# Mutating a nanobody against an EfeO-type cupredoxin-like domain

The target was an EfeO-type cupredoxin-like domain from the Terrabacteria group: MAAISMLVLPGRGSLAAAAQFDSKFDKKCLAAPANQAFTIDFTNLDRGIPHNVSIYEDQTASKTFFKGELIDGPGKTTYSVQGLPAGTFFFRCDPHPDMNGTFIAG

The starting binder was a 125-residue nanobody: QVQLVESGGGVVQPGRSLRLSCAASGSIFGIDKMGWYRQAPGKQRELVASITRSPSKINYADSVKGRFTISRDNSKNTMYLQMNSLKPEDTAVYYCYAYGNPSSNKDDYNWELYWGQGTQVTVSS

Folding the sequences together gives this model.
């Protein structure tokens, strides 16, 4: 089973500006074999802000393939994701939609 | 529009208790995770406690374990923090958050993170 690691890095604007943060995932592109379950080892290093990872068909986020549980900062979890069909998908932090990237199943 | 309103803060002597409440109101059709963060002047914001809905999972910061108890009443969309054996180090503004769905359509996956305005807790002799 493939294992992916993902970190949330705190933004330079610091935690004092909760409405204005620039936290980031450490990766903009993730990949796993198609049609096989995989895990995401997710670590939230962003103190004071909860984050997650979810996977959608595209950036409209209208079709969900995985919805990750929200993890307080600091904290970590291992997401177990069902296999995705071959294709290109969109991942994001749901409460922070500017934190996003591309997931490739192939 | 969804609003979170904190209440129950105040000034108390060390060793006393306070109970904070966080009520969610407005067009909200489901709340999963709720929690409390706190921030003292000049310090980073830190988790105090959080609680999920189903299954209910509770997380406490080490500094409050055994003294604070988080709970929720899902029929009122309200979360509580019972703070016993208060110490000067607990002095901070306490902010609640709720991760909720503003849409009545359960297939809508645009859940949002809401924050309260904060309530001051001051523990001093």
């Amino acid at each position: 089973m493939a294992a992916i690691s993902m970190l949330v890095l705190p933004g330079r604007g610091s935690l004092a500006a909760a409405a204005q943060f620039d936290s980031k995932f450490d990766k903009k592109c993730l990949a796993a074999p198609a049609n096989q379950a995989f895990t995401i080892d997710f670590t939230n290093l962003d103190r004071g802000i909860p984050h997650n990872v979810s996977i959608y068909e595209d950036q409209t986020a209208s079709k969900t393939f995985f919805k990750g549980e929200l993890i307080d900062g600091p904290g970590k979890t291992t997401y177990s994701v069902q296999g995705l069909p071959a294709g290109t998908f969109f991942f994001r932090c749901d409460p922070h939609p500017d934190m996003n990237g591309t997931f490739i199943a192939g | 529009q969804v609003q979170l309103v904190e209440s129950g803060g105040g000034v108390v002597q060390p060793g006393r208790s306070l109970r904070l409440s966080c009520a969610a109101s407005g067009s909200i059709f489901g709340i999963d995770k709720m929690g409390w963060y706190r921030q003292a002047p000049g310090k980073q914001r830190e988790l105090v406690a959080s609680i999920t809905r189903s299954p209910s999972k509770i997380n406490y910061a080490d500094s409050v374990k055994g003294r604070f108890t988080i709970s929720r009443d899902n029929s009122k969309n309200t979360m509580y923090l019972q703070m016993n054996s208060l110490k000067p180090e607990d002095t901070a503004v306490y902010y609640c958050y709720a991760y909720g769905n503003p849409s009545s359509n359960k297939d809508d996956y645009n859940w949002e993170l809401y924050w309260g305005q904060g309530t001051q807790v001051t523990v001093s002799s």

The target site centered on the loop segments G48–P50, E69–G73 and D94–H96, with strand residues Y56, K67 and R92 also contributing. Residues are numbered sequentially along each chain, without antibody conventions. All structures and binding outcomes here came from computation, not experiment.

Each mutant was made from and compared with the incumbent, the best design so far. Mutations always refer to the binder.

## 1. S50I/L113F

The binder's S50, in CDR2, hydrogen-bonded to target D72, while L113, in CDR3, rested against target P50. The mutant scored far below the incumbent. It had no reliable binding pose. Both replacements added bulk and isoleucine removed a hydroxyl, so either mutation could have been responsible.

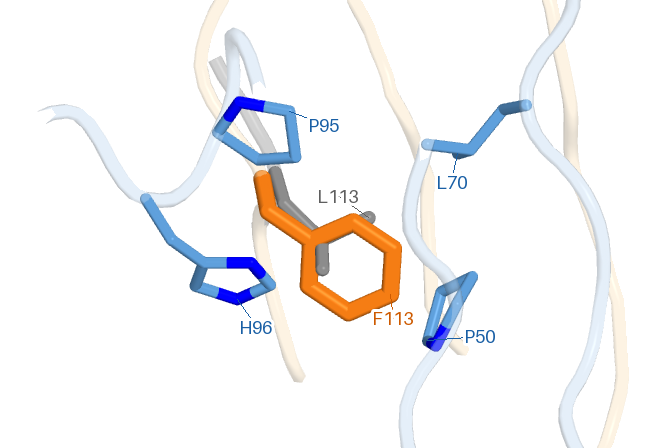
L113F overlaid on the earlier pose near target P50, L70, P95 and H96, with the old side chain gray, the new one orange and target residues blue. Throughout, dashed lines are the polar contacts of just the one model drawn; some don't hold up in repeat predictions, and the text doesn't count them.

## 2. Y109G/L113S

In CDR3, the backbone of Y109 hydrogen-bonded to target R92, and L113 covered target P50. This pair was predicted to destabilize the complex greatly. No convincing arrangement emerged. Glycine may have loosened the loop, or serine may have offered too little nonpolar surface to the proline.

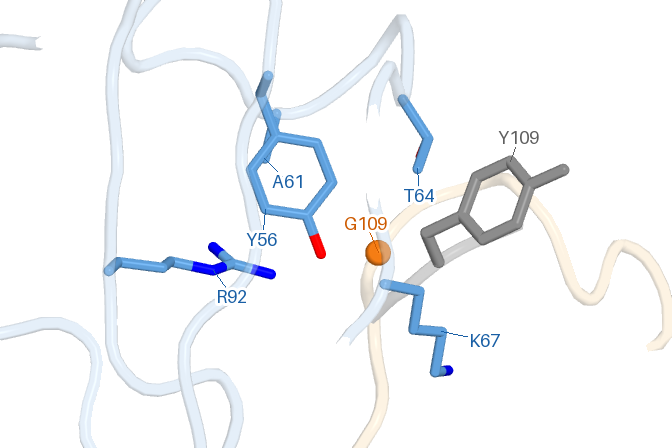
Y109G overlaid on the earlier pose near target Y56, T64 and R92.

## 3. K33Y/Y99R

K33, in CDR1, formed a salt bridge with target D72, lay against L70 and hydrogen-bonded to its backbone. Y99, in CDR3, contacted target L70 and P95. The mutant was predicted to bind much more weakly, with no dependable pose. Removing a charge beside the aspartate and adding one beside nonpolar residues were both plausible causes.

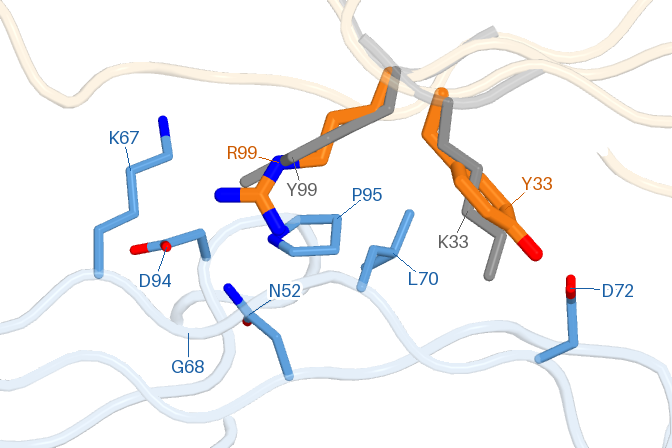
K33Y/Y99R overlaid on the earlier pose near target L70, D72 and P95.

## 4. S50N

This mutation replaced only the serine that hydrogen-bonded to target D72. It scored far below the incumbent and left the binding mode uncertain. Asparagine can also donate hydrogen bonds, so its greater size or different geometry was the likelier problem.

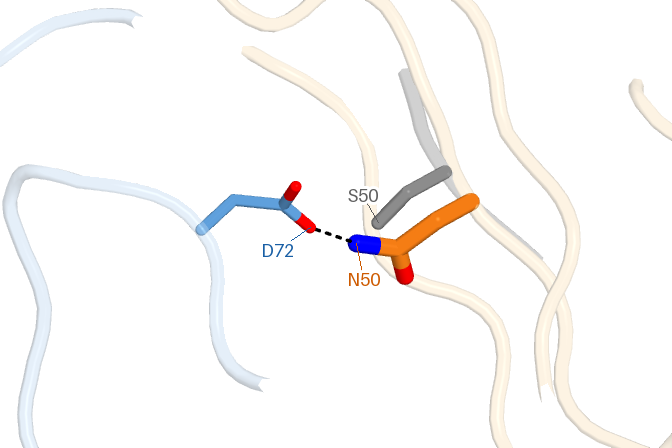
S50N beside target D72.

## 5. Y109M/L113F

The original residues supplied a backbone hydrogen bond to target R92 and nonpolar contact with target P50, respectively. Predicted binding was much weaker, and no pose was credible. L113F had now appeared in two poor mutants, but never alone, so its share remained unknown.

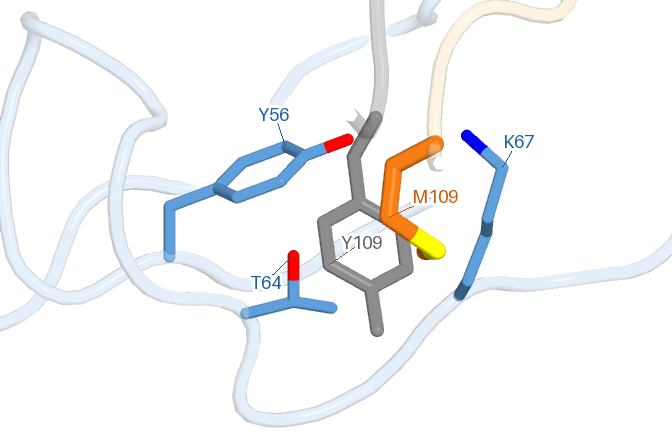
Y109M beside target Y56, T64 and K67.

## 6. N59Y

N59, in CDR2, only grazed target D72. Its replacement was predicted to destabilize the complex severely. The nanobody found no well-defined placement, suggesting that a position with little direct contact could still lack room for a ring.

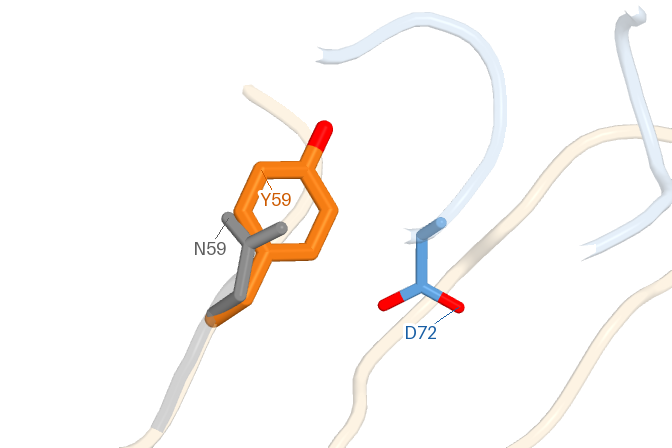
N59Y overlaid on the earlier pose near target D72.

## 7. K33S/Y109L

K33 engaged target L70 and D72, while Y109 bonded through its backbone to R92. The mutant fell far below the incumbent in score and lacked a trustworthy pose. Serine could not replace lysine's reach or charge, although the leucine may also have contributed.

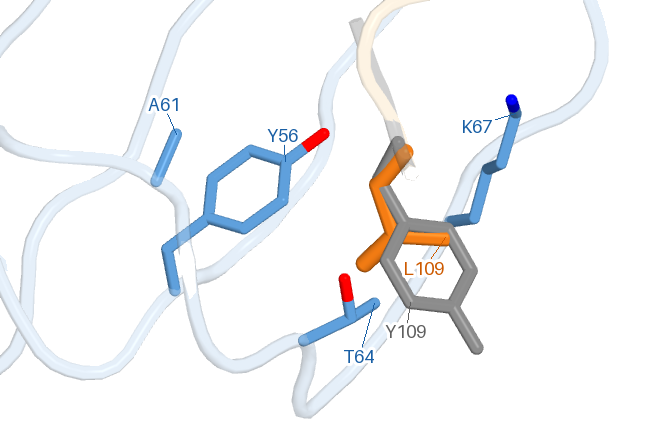
Y109L overlaid on the earlier pose near target Y56, T64 and K67.

## 8. S50V

Valine took the place of the serine bonded to target D72. This mutant was predicted to bind far more weakly. Its pose was unresolved. Even a modest branched side chain apparently crowded the position, and it offered the carboxylate no polar partner.

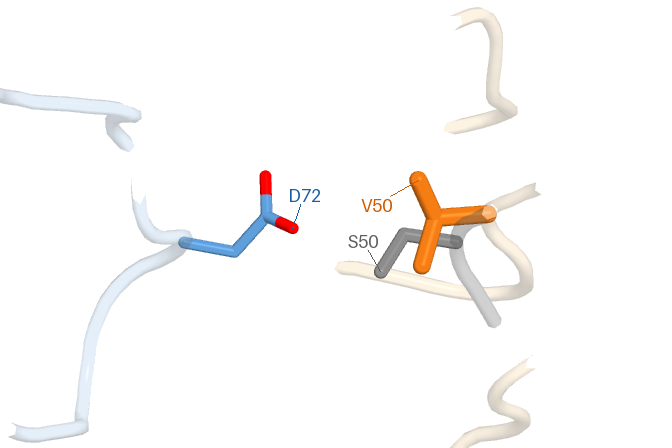
S50V beside target D72.

## 9. K33W

Here the lysine linking target L70 and D72 was changed alone. The mutant scored far below the incumbent, without a reliable docking arrangement. Together with the tyrosine and serine mutants, this suggested a need for a slender, positive side chain that could lie along the leucine and pair with the aspartate.

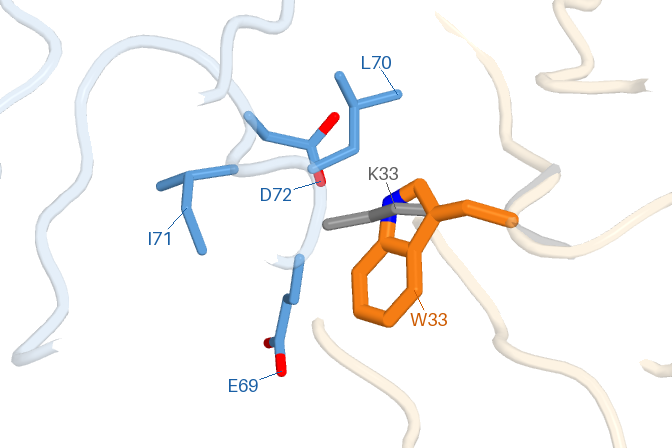
K33W overlaid on the earlier pose near target E69, L70, I71 and D72.

## 10. S50Y/Y109K

S50 hydrogen-bonded to target D72, and the Y109 backbone to R92. The mutations were predicted to destabilize the complex sharply, and no clear pose resulted. Tyrosine continued the pattern of larger residues faring badly at binder position 50, but a lysine near the target's positive K67 and R92 might also have been unfavorable.

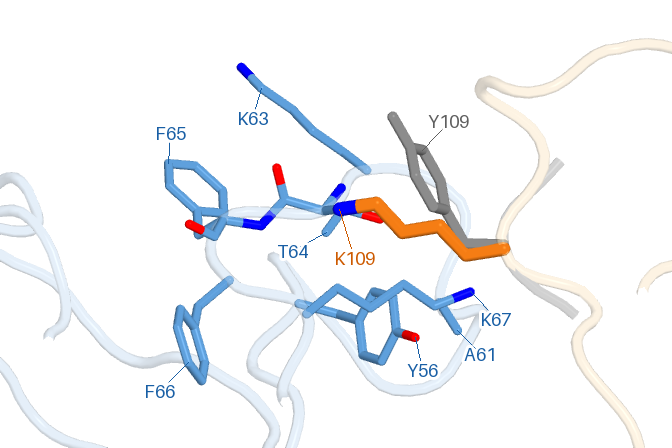
Y109K overlaid on the earlier pose near target Y56, K63, T64 and K67.

## 11. S50G

This mutation removed the side chain that hydrogen-bonded to target D72. The mutant was predicted to bind more tightly and became the incumbent. G50 made only glancing contact with D72, but the binder's Y97 gained packing against that residue. Since isoleucine, asparagine, valine and tyrosine had all appeared in poor mutants, space probably mattered more here than the serine's hydrogen bond.

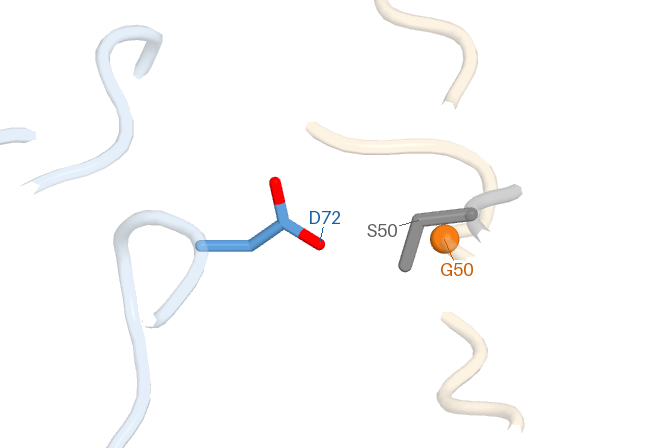
S50G beside target D72.

## 12. D107R/Y109Q

D107, in CDR3, had no persistent target contact. In the new incumbent, Y109 leaned on target Y56 and T64 and kept its backbone bond to R92. The mutant scored above the incumbent and replaced it, carrying S50G forward.

Q109 retained the Y56 and R92 interactions but not the T64 contact, R107 made no lasting contact, and the binder's W111 now lay against target K67. The loop may have settled more favorably, but neither mutation could be credited separately.

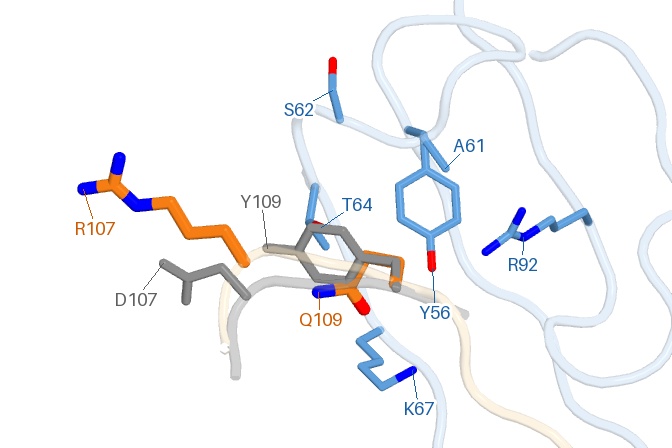
D107R/Y109Q near target Y56, T64, K67 and R92.

## 13. Y99F/N105D

Y99 lay against target L70 and P95, whereas N105, also in CDR3, had no stable contact. The mutant scored about level with the incumbent, which was retained. F99 kept both partners and also touched target D94, while D105 stayed unengaged. The binder's D32 gained a salt bridge to target K67. The ring at position 99 therefore seemed more important than its hydroxyl.

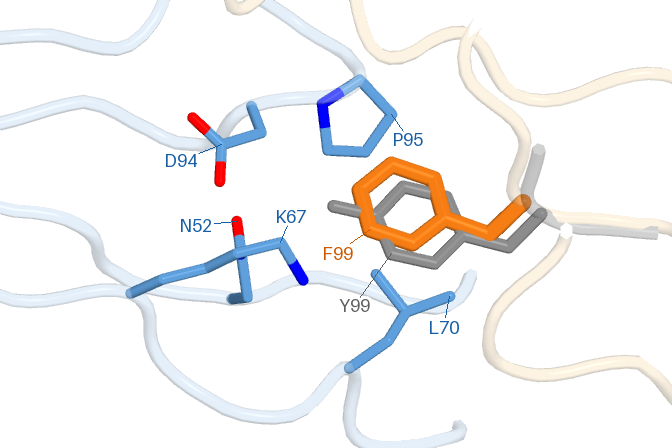
Y99F beside target L70, D94 and P95.

## 14. N59F/Y99F

In this incumbent, N59 hydrogen-bonded to target D72, and Y99 still covered L70 and P95. The mutant was predicted to bind much more weakly and had no convincing pose. Y99F had been tolerated in the preceding mutant, so suspicion fell on N59F. As with N59Y, an aromatic ring probably fitted poorly beside the aspartate.

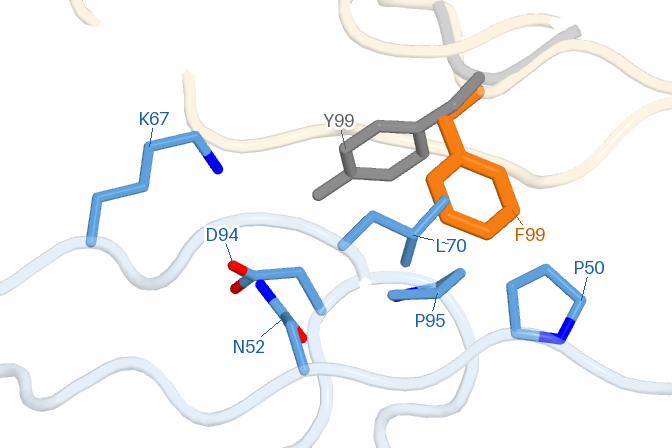
Y99F overlaid on the earlier pose near target L70, D94 and P95.

## 15. S103T/N110P

Neither original CDR3 residue touched the target consistently. The mutant scored below the incumbent. T103 remained unengaged, P110 brushed target R92, and Y99 gained a hydrogen bond to target D94, but Q109 lost its interactions with Y56 and R92. Proline may have constrained the neighboring backbone, although its effect was not isolated.

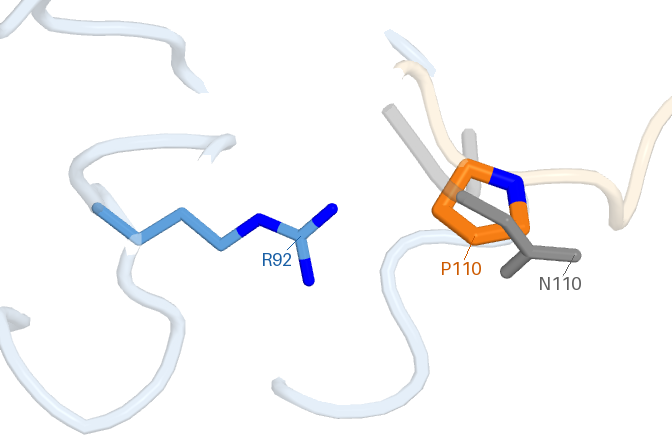
N110P beside target R92.

## 16. R53Y/N110P

R53, in CDR2, lacked a sustained target contact, as did N110. Together the mutations were predicted to destabilize the complex greatly, leaving no dependable pose. The original contacts did not explain this result; a change in loop shape was one possibility.

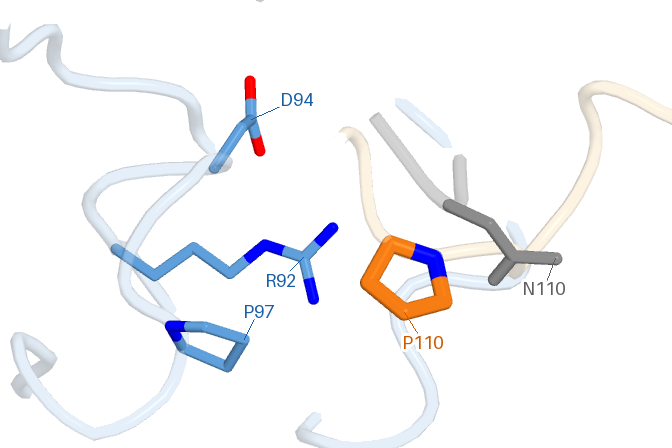
N110P beside target R92, D94 and P97.

## 17. Y99N/L113F

Y99 and L113 covered the nonpolar surface formed by target L70, P95 and P50. The mutant scored far below the incumbent and could not be placed with confidence. Asparagine removed the ring that phenylalanine had preserved at position 99, while L113F may have crowded the target's P50.

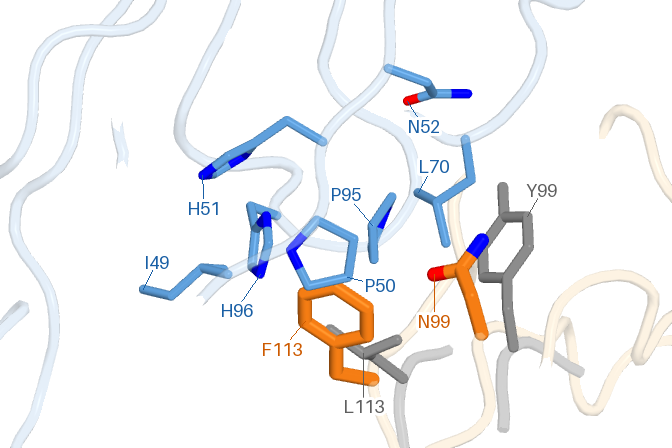
Y99N/L113F overlaid on the earlier pose near target P50, L70 and P95.

## 18. Y97W/W111N

In CDR3, Y97 contacted target P50 and D72 and hydrogen-bonded to the latter, while W111 rested on K67. Predicted binding was far weaker, with no settled pose. Tryptophan may have disrupted the close fit around D72, or asparagine may have sacrificed useful packing against the lysine.

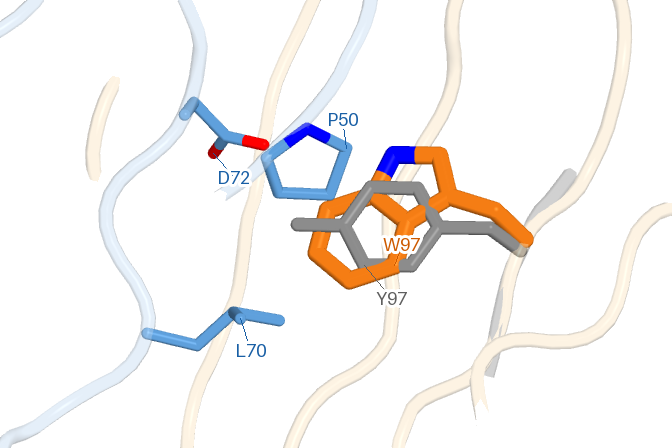
Y97W overlaid on the earlier pose near target P50, L70 and D72.

## 19. W111Y

Tyrosine replaced the tryptophan lying against target K67. Predicted binding was essentially unchanged, and the incumbent stayed. Y111 preserved the K67 contact, suggesting that either ring sufficed. Q109 lost its interactions with target Y56 and R92, so their loss alone probably did not explain the decline with S103T/N110P.

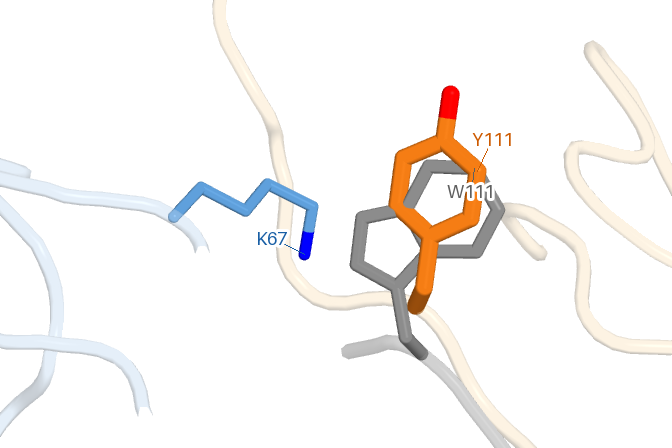
W111Y beside target K67.

## The resulting design

The best design was mutant 12, carrying S50G/D107R/Y109Q: QVQLVESGGGVVQPGRSLRLSCAASGSIFGIDKMGWYRQAPGKQRELVAGITRSPSKINYADSVKGRFTISRDNSKNTMYLQMNSLKPEDTAVYYCYAYGNPSSNKRDQNWELYWGQGTQVTVSS

It scored far above the starting nanobody, although its predicted interface was only moderately confident.

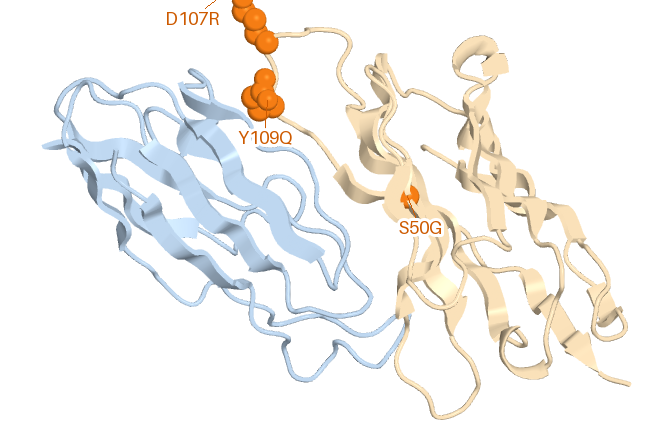
The final complex, with the target pale blue, the binder pale orange and the side chains that differ from the start shown as orange spheres.

## What the target wanted from a binder

The predictions favored a closely fitted polar surround for target D72: a salt bridge from K33, hydrogen bonds from Y37, N59 and Y97, and glycine at binder position 50, apparently to leave room. The binder's K57 paired with target E69 nearby.

The target's nonpolar patch was covered by rings and aliphatic side chains. Binder Y37, Y97, L113 and W115 met target P50, while tyrosine or phenylalanine at position 99 covered L70 and P95. Framework residues Q44, R45 and L47 added contacts with target L15, G48 and D72, respectively, though no framework position was mutated. At the edge, either tryptophan or tyrosine at 111 suited target K67, and Q109 with R107 was favored as a pair.

The predictions argued against enlarging binder position 50, replacing K33 or putting a ring at 59. On weaker evidence from double mutants, they also disfavored losing the ring at 99, changing L113, combining Y97W with W111N, and placing proline at 110.